The target is a DUF2835 domain-containing protein from Gammaproteobacteria.

Target sequence: MNTAIVNLYIPKDEYLKVYAGAAKSVHAISTDGRSIRFPAEILRKYVTHQGIDGRFAIYFDTNNRFQKIERI

Starting nanobody (VHH) binder, numbered sequentially along the chain: QVQLQESGGGLVQAGGSLRLSCAASGNIFGINQFGWYRQAPGKEREFVAGIDVRETYYADSVKGRFTISRDNAKNTVYLQMNSLKPEDTAVYYCAAATFVSPFPYWGQGTQVTVSS

Every structure and effect described here comes from computational prediction rather than measurement.

## Mutant 1: Pro104Leu

With Pro104Leu in place in CDR3, the binder is predicted to outperform the starting design. Proline rests against target His27, while leucine keeps that contact and also reaches target Ile29. The longer aliphatic side chain probably helps by covering more nonpolar surface on this target strand. This mutant becomes the running best.

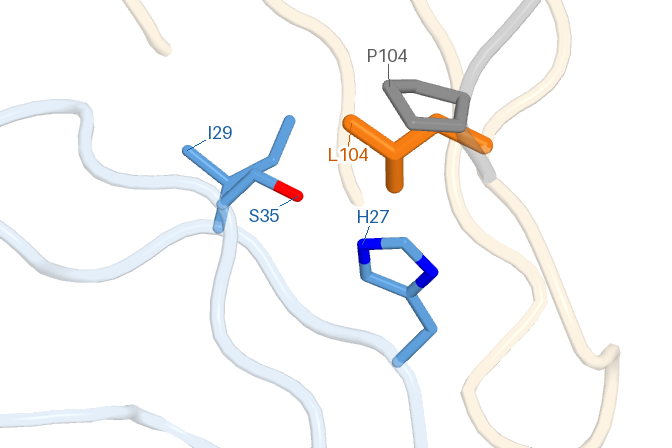
Pro104Leu beside target His27, Ile29 and Ser35, with the old side chain in gray, the new one in orange and target residues in blue. Only one of the repeated predictions is pictured each time, with dashes for its possible hydrogen bonds; the text counts only contacts that most of the models share.

## Mutant 2: Tyr57Thr and Phe103Leu

Predicted affinity for the variant with Tyr57Thr in CDR2 and Phe103Leu in CDR3 stays about the same. Tyr57 hydrogen-bonds to target Asn7 and lies against target Thr31; threonine still touches Thr31 and bonds to its backbone instead. Phe103 only grazes target His27 and Arg37, whereas Leu103 makes a backbone hydrogen bond to His27. Binder Phe29 also meets target Pro11, and binder Pro102 loses its bond to Arg37. These exchanges seem to balance, and neither mutation is kept.

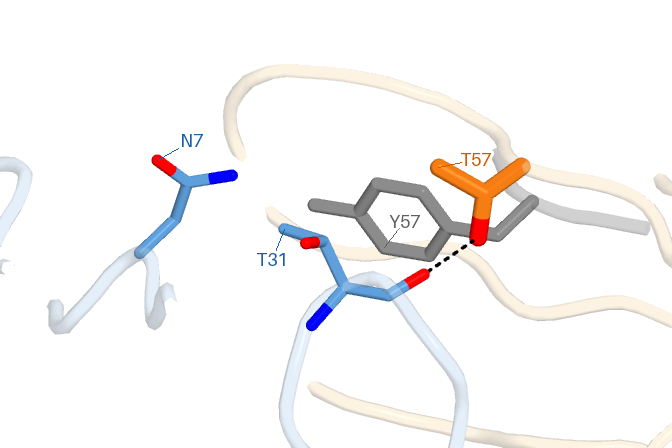
Tyr57Thr with target Asn7 and Thr31.

## Mutant 3: Phe99Tyr

Checked in silico, Phe99Tyr in CDR3 looks like a wash. Phenylalanine nestles among target Leu8, Tyr9, Ile10, Val26 and Ala28, and its backbone pairs with that of target His27. Tyrosine instead contacts target Ile10, Pro11 and Glu14, perhaps because its hydroxyl prefers more polar surroundings. The contacts do not explain why this shift costs so little. Phe99 stays.

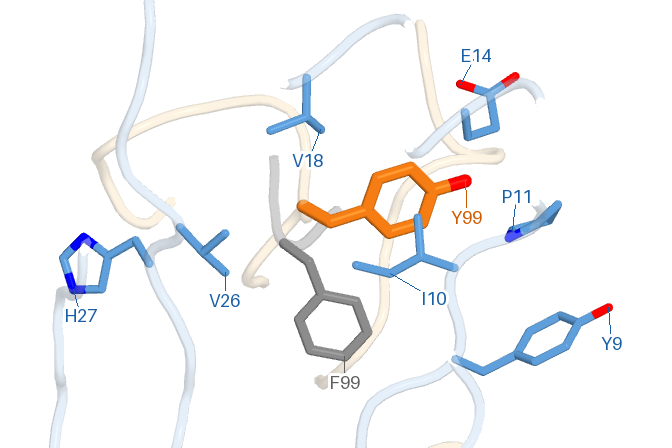
Phe99Tyr among target Tyr9, Ile10, Pro11, Glu14 and Val26.

## Mutant 4: Gln33Arg and Tyr57Leu

The variant with Gln33Arg in CDR1 and Tyr57Leu in CDR2 is expected to bind the target far less tightly than the running best. Gln33 lies against target Ile29 and hydrogen-bonds to its backbone, while Tyr57 engages target Asn7 and Thr31. The mutant cannot be placed reliably on the target, so its contacts are unknown. Arginine may fit poorly, and leucine has no hydrogen-bonding group in its side chain, but this pair cannot separate the effects. Both are dropped.

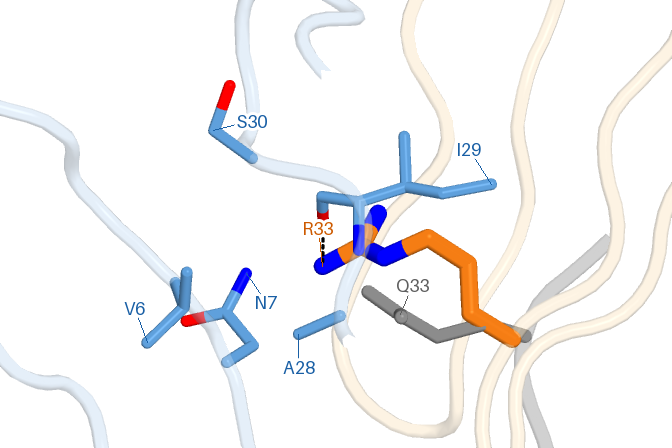
Gln33Arg near target Asn7, Ala28, Ile29 and Ser30.

## Mutant 5: Val100Thr

Within the binder's CDR3, the Val100Thr change does not appreciably alter computed affinity for the target. Valine touches target Ala23, whereas the similarly shaped but more polar threonine touches target Lys17. Binder Asn32 also gains a hydrogen bond to the backbone of target Asn7. Position 100 appears to tolerate a hydroxyl without profiting from it, and the running best stands.

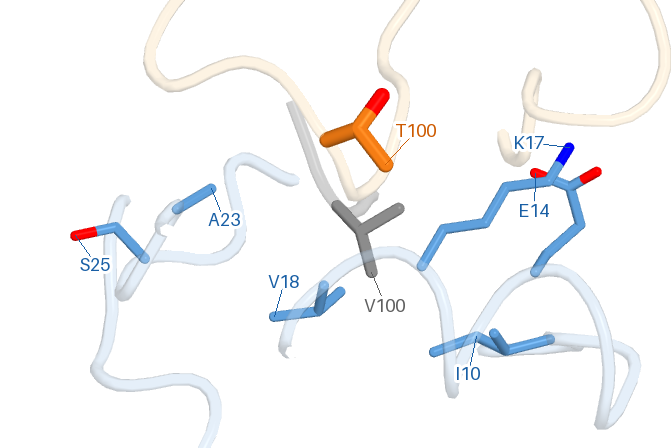
Val100Thr with target Lys17, Val18 and Ala23.

## Mutant 6: Arg54Asn and Phe103Leu

With Arg54Asn in CDR2 and Phe103Leu in CDR3, the binder's modelled grip on the target is looser than before. Arg54 forms a salt bridge with target Asp53 and leans on target Asn7 and Gly54, while Phe103 makes only glancing contact. No dependable structure emerges for the mutant complex. Short, neutral asparagine cannot form a salt bridge, which is a plausible cause, though the mutation is not tested alone. Neither is carried forward.

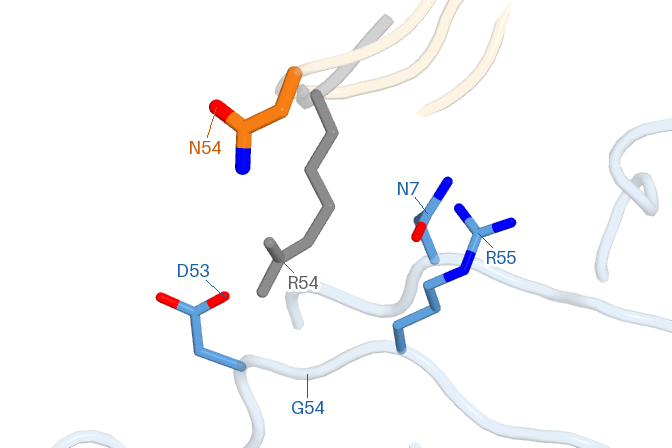
Arg54Asn near target Asn7, Asp53, Gly54 and Arg55.

## Mutant 7: Leu104Val

With Leu104Val in place, the binder is predicted to underperform the running best by a wide margin. Leucine spans target His27 and Ile29, but where the valine mutant sits is uncertain. Valine is also hydrophobic, so shape probably matters here: it is shorter and branches next to the backbone, which may limit its reach or alter CDR3. Leu104 is retained.

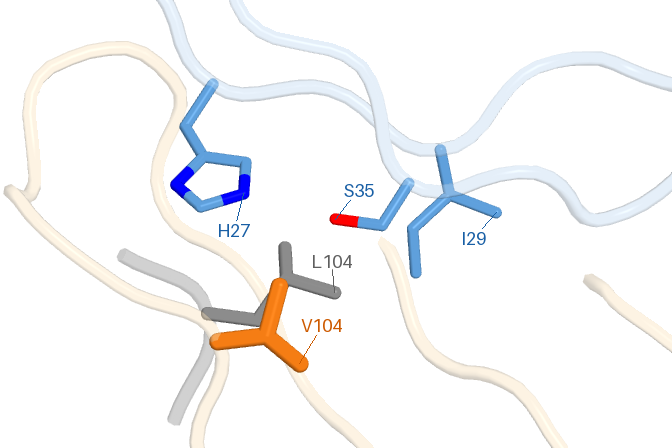
Leu104Val beside target His27, Ile29 and Ser35.

## Mutant 8: Asp52Gln

Predicted affinity for the Asp52Gln variant goes down. In CDR2, aspartate both touches and hydrogen-bonds to target Asn7; glutamine keeps the contact without the bond. Binder Arg54 also slips off target Asn7 and Gly54, and binder Asn32 loses its bond to the backbone of target Tyr9, although binder Val100 now meets target Val18. The longer, neutral side chain seems to disturb a closely fitted polar cluster. Asp52 stays.

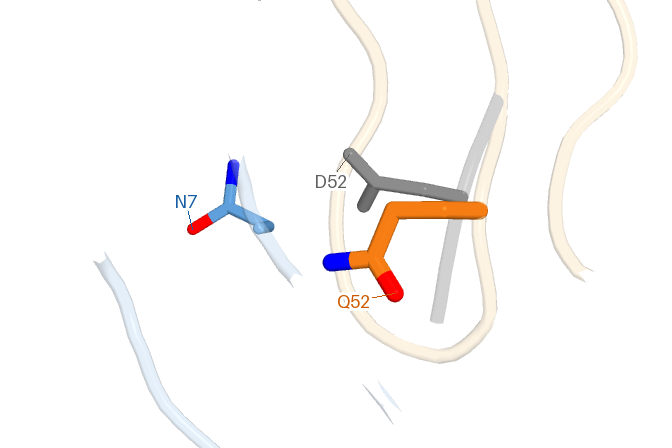
Asp52Gln next to target Asn7.

## Mutant 9: Phe99Tyr and Leu104Ala

Checked in silico, the CDR3 pair Phe99Tyr and Leu104Ala looks like a downgrade. This time tyrosine keeps most of phenylalanine's neighbors and hydrogen-bonds to the backbone of target Tyr9, though the backbone pairing with target His27 goes. Alanine makes no lasting contact where leucine covers target His27 and Ile29, and binder Asn32 and Pro102 lose hydrogen bonds to the target. Since Phe99Tyr alone is about neutral, trimming position 104 is the likelier cause. The pair is discarded.

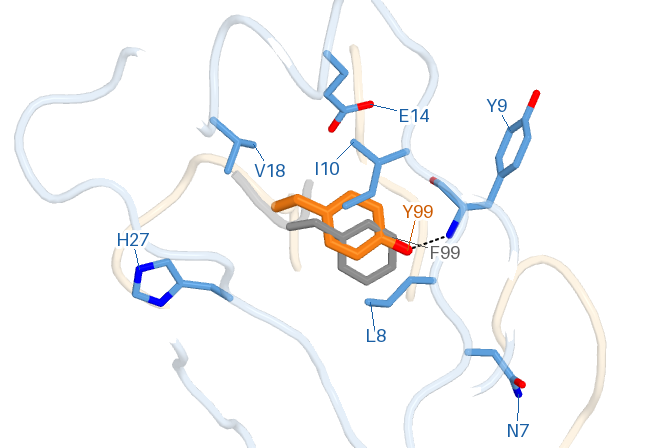
Phe99Tyr among target Leu8, Tyr9, Ile10 and His27.

## Mutant 10: Val53Trp and Glu55Asp

The variant with Val53Trp and Glu55Asp, both in CDR2, should bind less tightly than the running best, according to the prediction. Tryptophan rests on target Tyr9 as valine does, finding no new partner. Glu55 hydrogen-bonds to target Asn7 and forms a salt bridge with target Arg55, but aspartate scarcely reaches either. The same charge on a shorter side chain may be insufficient, though tryptophan's bulk could also contribute. Neither mutation is kept.

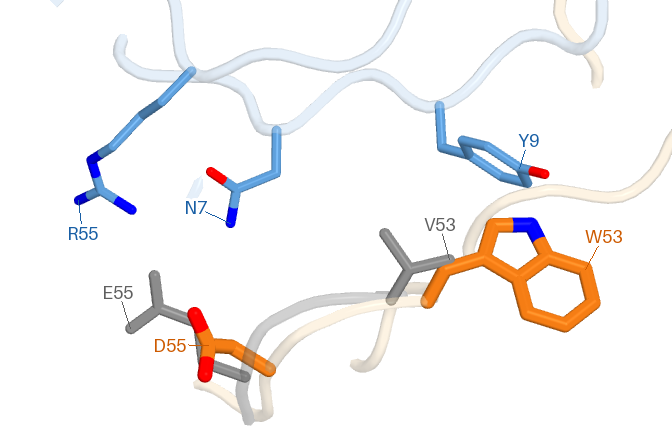
Glu55Asp and Val53Trp with target Asn7, Tyr9 and Arg55.

## Mutant 11: Gly35Leu

Within CDR1, the Gly35Leu change leaves the binder's predicted affinity essentially unaltered. Leucine settles against target Ile29, which glycine hardly reaches, and binder Phe103 closes onto target His27. However, hydrogen bonds disappear between binder Tyr57 and target Asn7, and between the backbone of binder Pro102 and target His27 and Arg37. The added packing apparently just offsets these losses, so Gly35 remains.

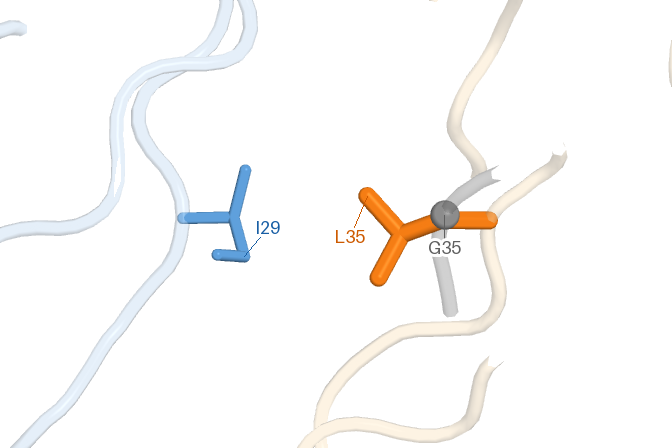
Gly35Leu beside target Ile29.

## Mutant 12: Asn32Tyr and Val100Ile

With Asn32Tyr in CDR1 and Val100Ile in CDR3, the binder's predicted grip on the target is much tighter than before. Tyrosine gives up asparagine's hydrogen bond to the backbone of target Tyr9 but lies against both Tyr9 and target Pro11, ring-shaped partners that suit an aromatic side chain. Ile100 leaves valine's contact with target Ala23 and only brushes target Lys17 and Val18.

Other CDR3 contacts shift too. Binder Phe99 reaches target Leu43, while target His27 gains a hydrogen bond with the backbone of binder Thr98 and contact with binder Phe103. Binder Pro102 loses its backbone bonds, and Leu104 leaves target Ile29. The gain may reflect the new ring, a reseated CDR3 or both, so neither mutation can take sole credit. Both enter the running best.

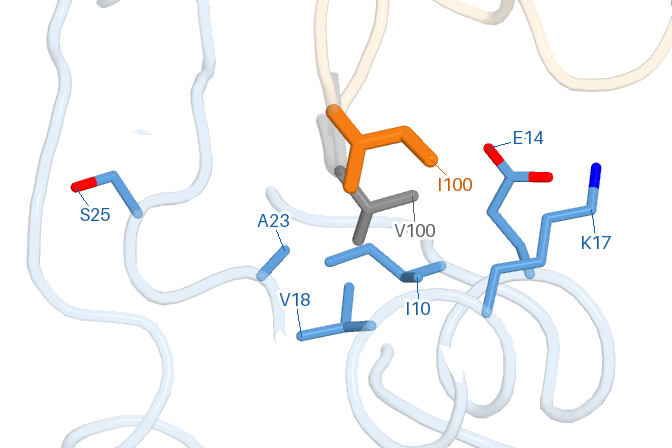
Val100Ile near target Glu14, Lys17, Val18 and Ala23.

## Mutant 13: Tyr57Leu

With Tyr57Leu alone in place, the binder is computed to fall far short of the running best. Tyrosine bonds to target Asn7 and touches target Thr31, whereas the mutant yields no trustworthy arrangement to inspect. Threonine is tolerated here in mutant 2, albeit in a different background, which suggests that a hydroxyl matters more than a ring in this polar spot. Tyr57 stays.

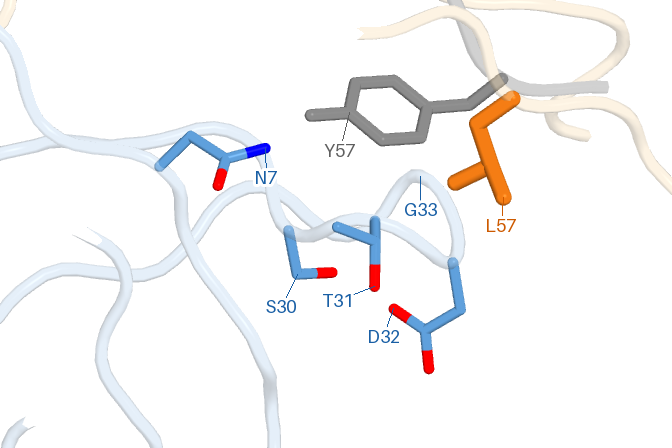
Tyr57Leu with target Asn7, Thr31 and Asp32.

## Mutant 14: Tyr32Phe and Arg54Ile

Predicted affinity for the variant with Tyr32Phe and Arg54Ile drops sharply. Phenylalanine preserves the CDR1 contacts with target Tyr9 and Pro11. Isoleucine still touches target Asn7 but loses target Gly54 and the salt bridge to target Asp53. Binder Phe99 also slides from target Tyr15 and Val18 toward Leu8, Tyr9 and Ala28, and binder Thr98 loses its backbone bond. Losing the charge would explain both this result and mutant 6, but the missing hydroxyl may matter too. Both mutations are rejected.

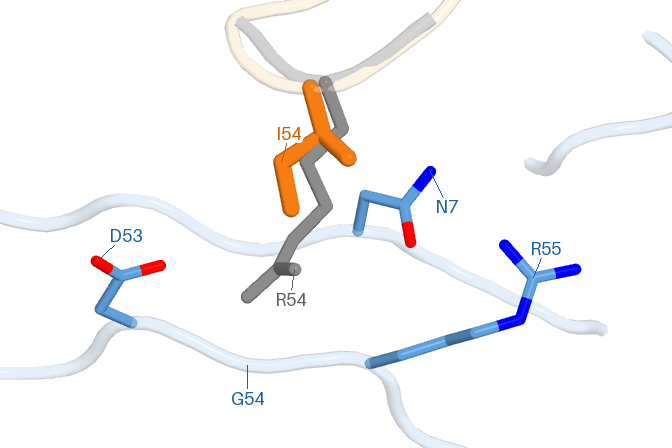
Arg54Ile near target Asn7, Asp53 and Gly54.

## Mutant 15: Phe99Leu

Checked in silico, Phe99Leu looks like a major downgrade. In the running best, phenylalanine occupies a hydrophobic pocket formed by target Ile10, Tyr15, Val18, Val26 and Leu43. Leucine reaches only Ile10 and Val18, and the backbone bonds from binder positions 98 and 99 to target His27 vanish. A smaller aliphatic group seems unable to fill the pocket and hold the loop in place. The running best is unchanged.

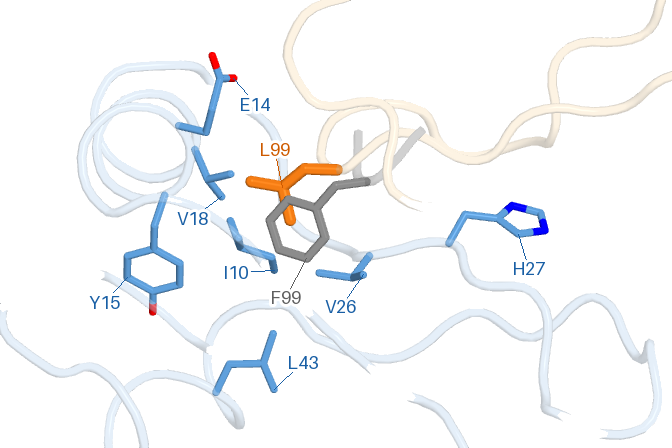
Phe99Leu among target Ile10, Tyr15, Val18, Val26 and Leu43.

## Mutant 16: Phe99Asn

The Phe99Asn variant is expected to bind much less tightly than the running best. Of phenylalanine's pocket contacts, asparagine retains only target Ile10, and binder positions 98, 99 and 103 all lose their backbone bonds to target His27. A small amide is costly to bury among nonpolar residues, and probably leaves CDR3 without its anchor. The mutation is dropped.

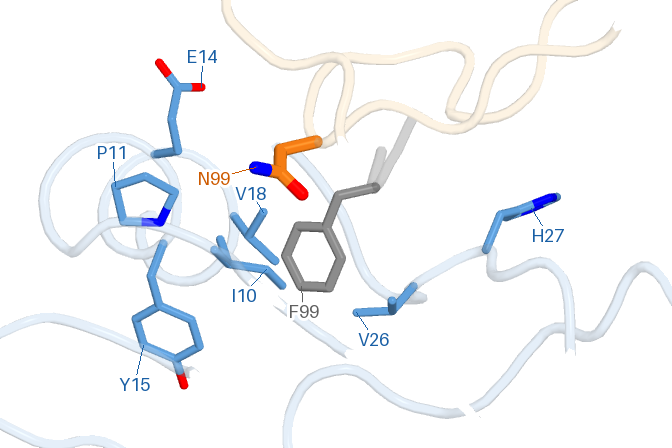
Phe99Asn with target Ile10, Tyr15, Val18, Val26 and His27.

## Mutant 17: Gly30Ala and Phe99His

Within the binder, Gly30Ala in CDR1 and Phe99His in CDR3 together greatly decrease modelled affinity. Position 30 only skims target Glu14 either way. Histidine keeps the backbone pairing with target His27 and adds a hydrogen bond to that backbone, yet its packing shrinks to target Leu8 and Ile10. Binder Tyr32 also leaves target Pro11, and binder Gln33 loses its bond to target Ile29. A polar ring probably suits the pocket poorly, although an effect of alanine on CDR1 cannot be excluded. Neither is kept.

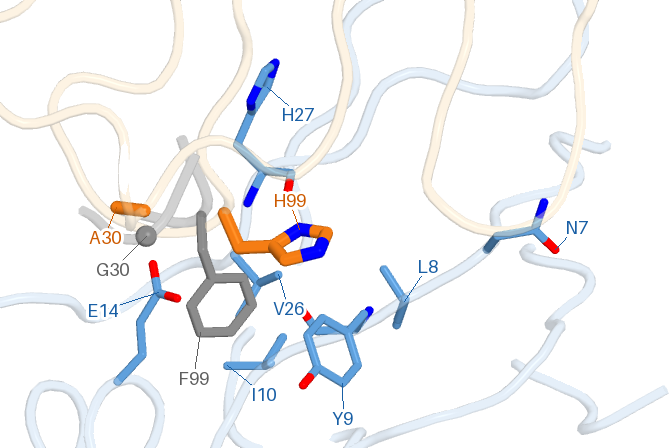
Phe99His and Gly30Ala near target Leu8, Ile10, Glu14 and His27.

## The overall best

The best design is mutant 12, which carries Asn32Tyr, Val100Ile and Pro104Leu. It is predicted to bind far better than the starting design, with moderate confidence in the modelled interface.

Final sequence: QVQLQESGGGLVQAGGSLRLSCAASGNIFGIYQFGWYRQAPGKEREFVAGIDVRETYYADSVKGRFTISRDNAKNTVYLQMNSLKPEDTAVYYCAAATFISPFLYWGQGTQVTVSS

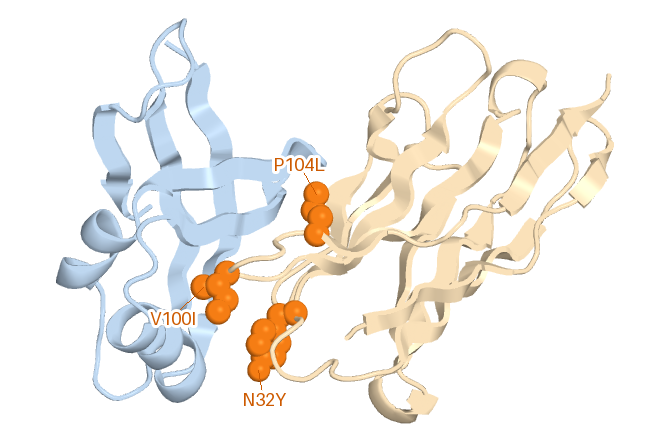
The whole final complex, with the target in pale blue, the binder in pale orange and side chains that differ from the start as orange spheres.

## What this target wants from a binder

The predictions favor a large, nonpolar aromatic at binder position 99, where phenylalanine fills the pocket around target Ile10, Val18 and Leu43 while the CDR3 backbone hydrogen-bonds to target His27. They also favor leucine at 104 and, as a pair, isoleucine at 100 with tyrosine at 32, the latter against target Tyr9 and Pro11.

In CDR2 they favor polar side chains of matching length and charge: Asp52, Glu55 and Tyr57 bond to target Asn7, while Arg54 and Glu55 pair with target Asp53 and Arg55, respectively. Binder Gln33 and Ala97 meet target Ile29, and framework Tyr37 and Phe47 meet target Gly33, although their individual contributions are untested.

The predictions argue against leucine or asparagine at 99, valine at 104, leucine at 57 and glutamine at 52. Paired mutations also suggest avoiding histidine at 99, alanine at 104, a neutral residue at 54 and a shorter acid at 55.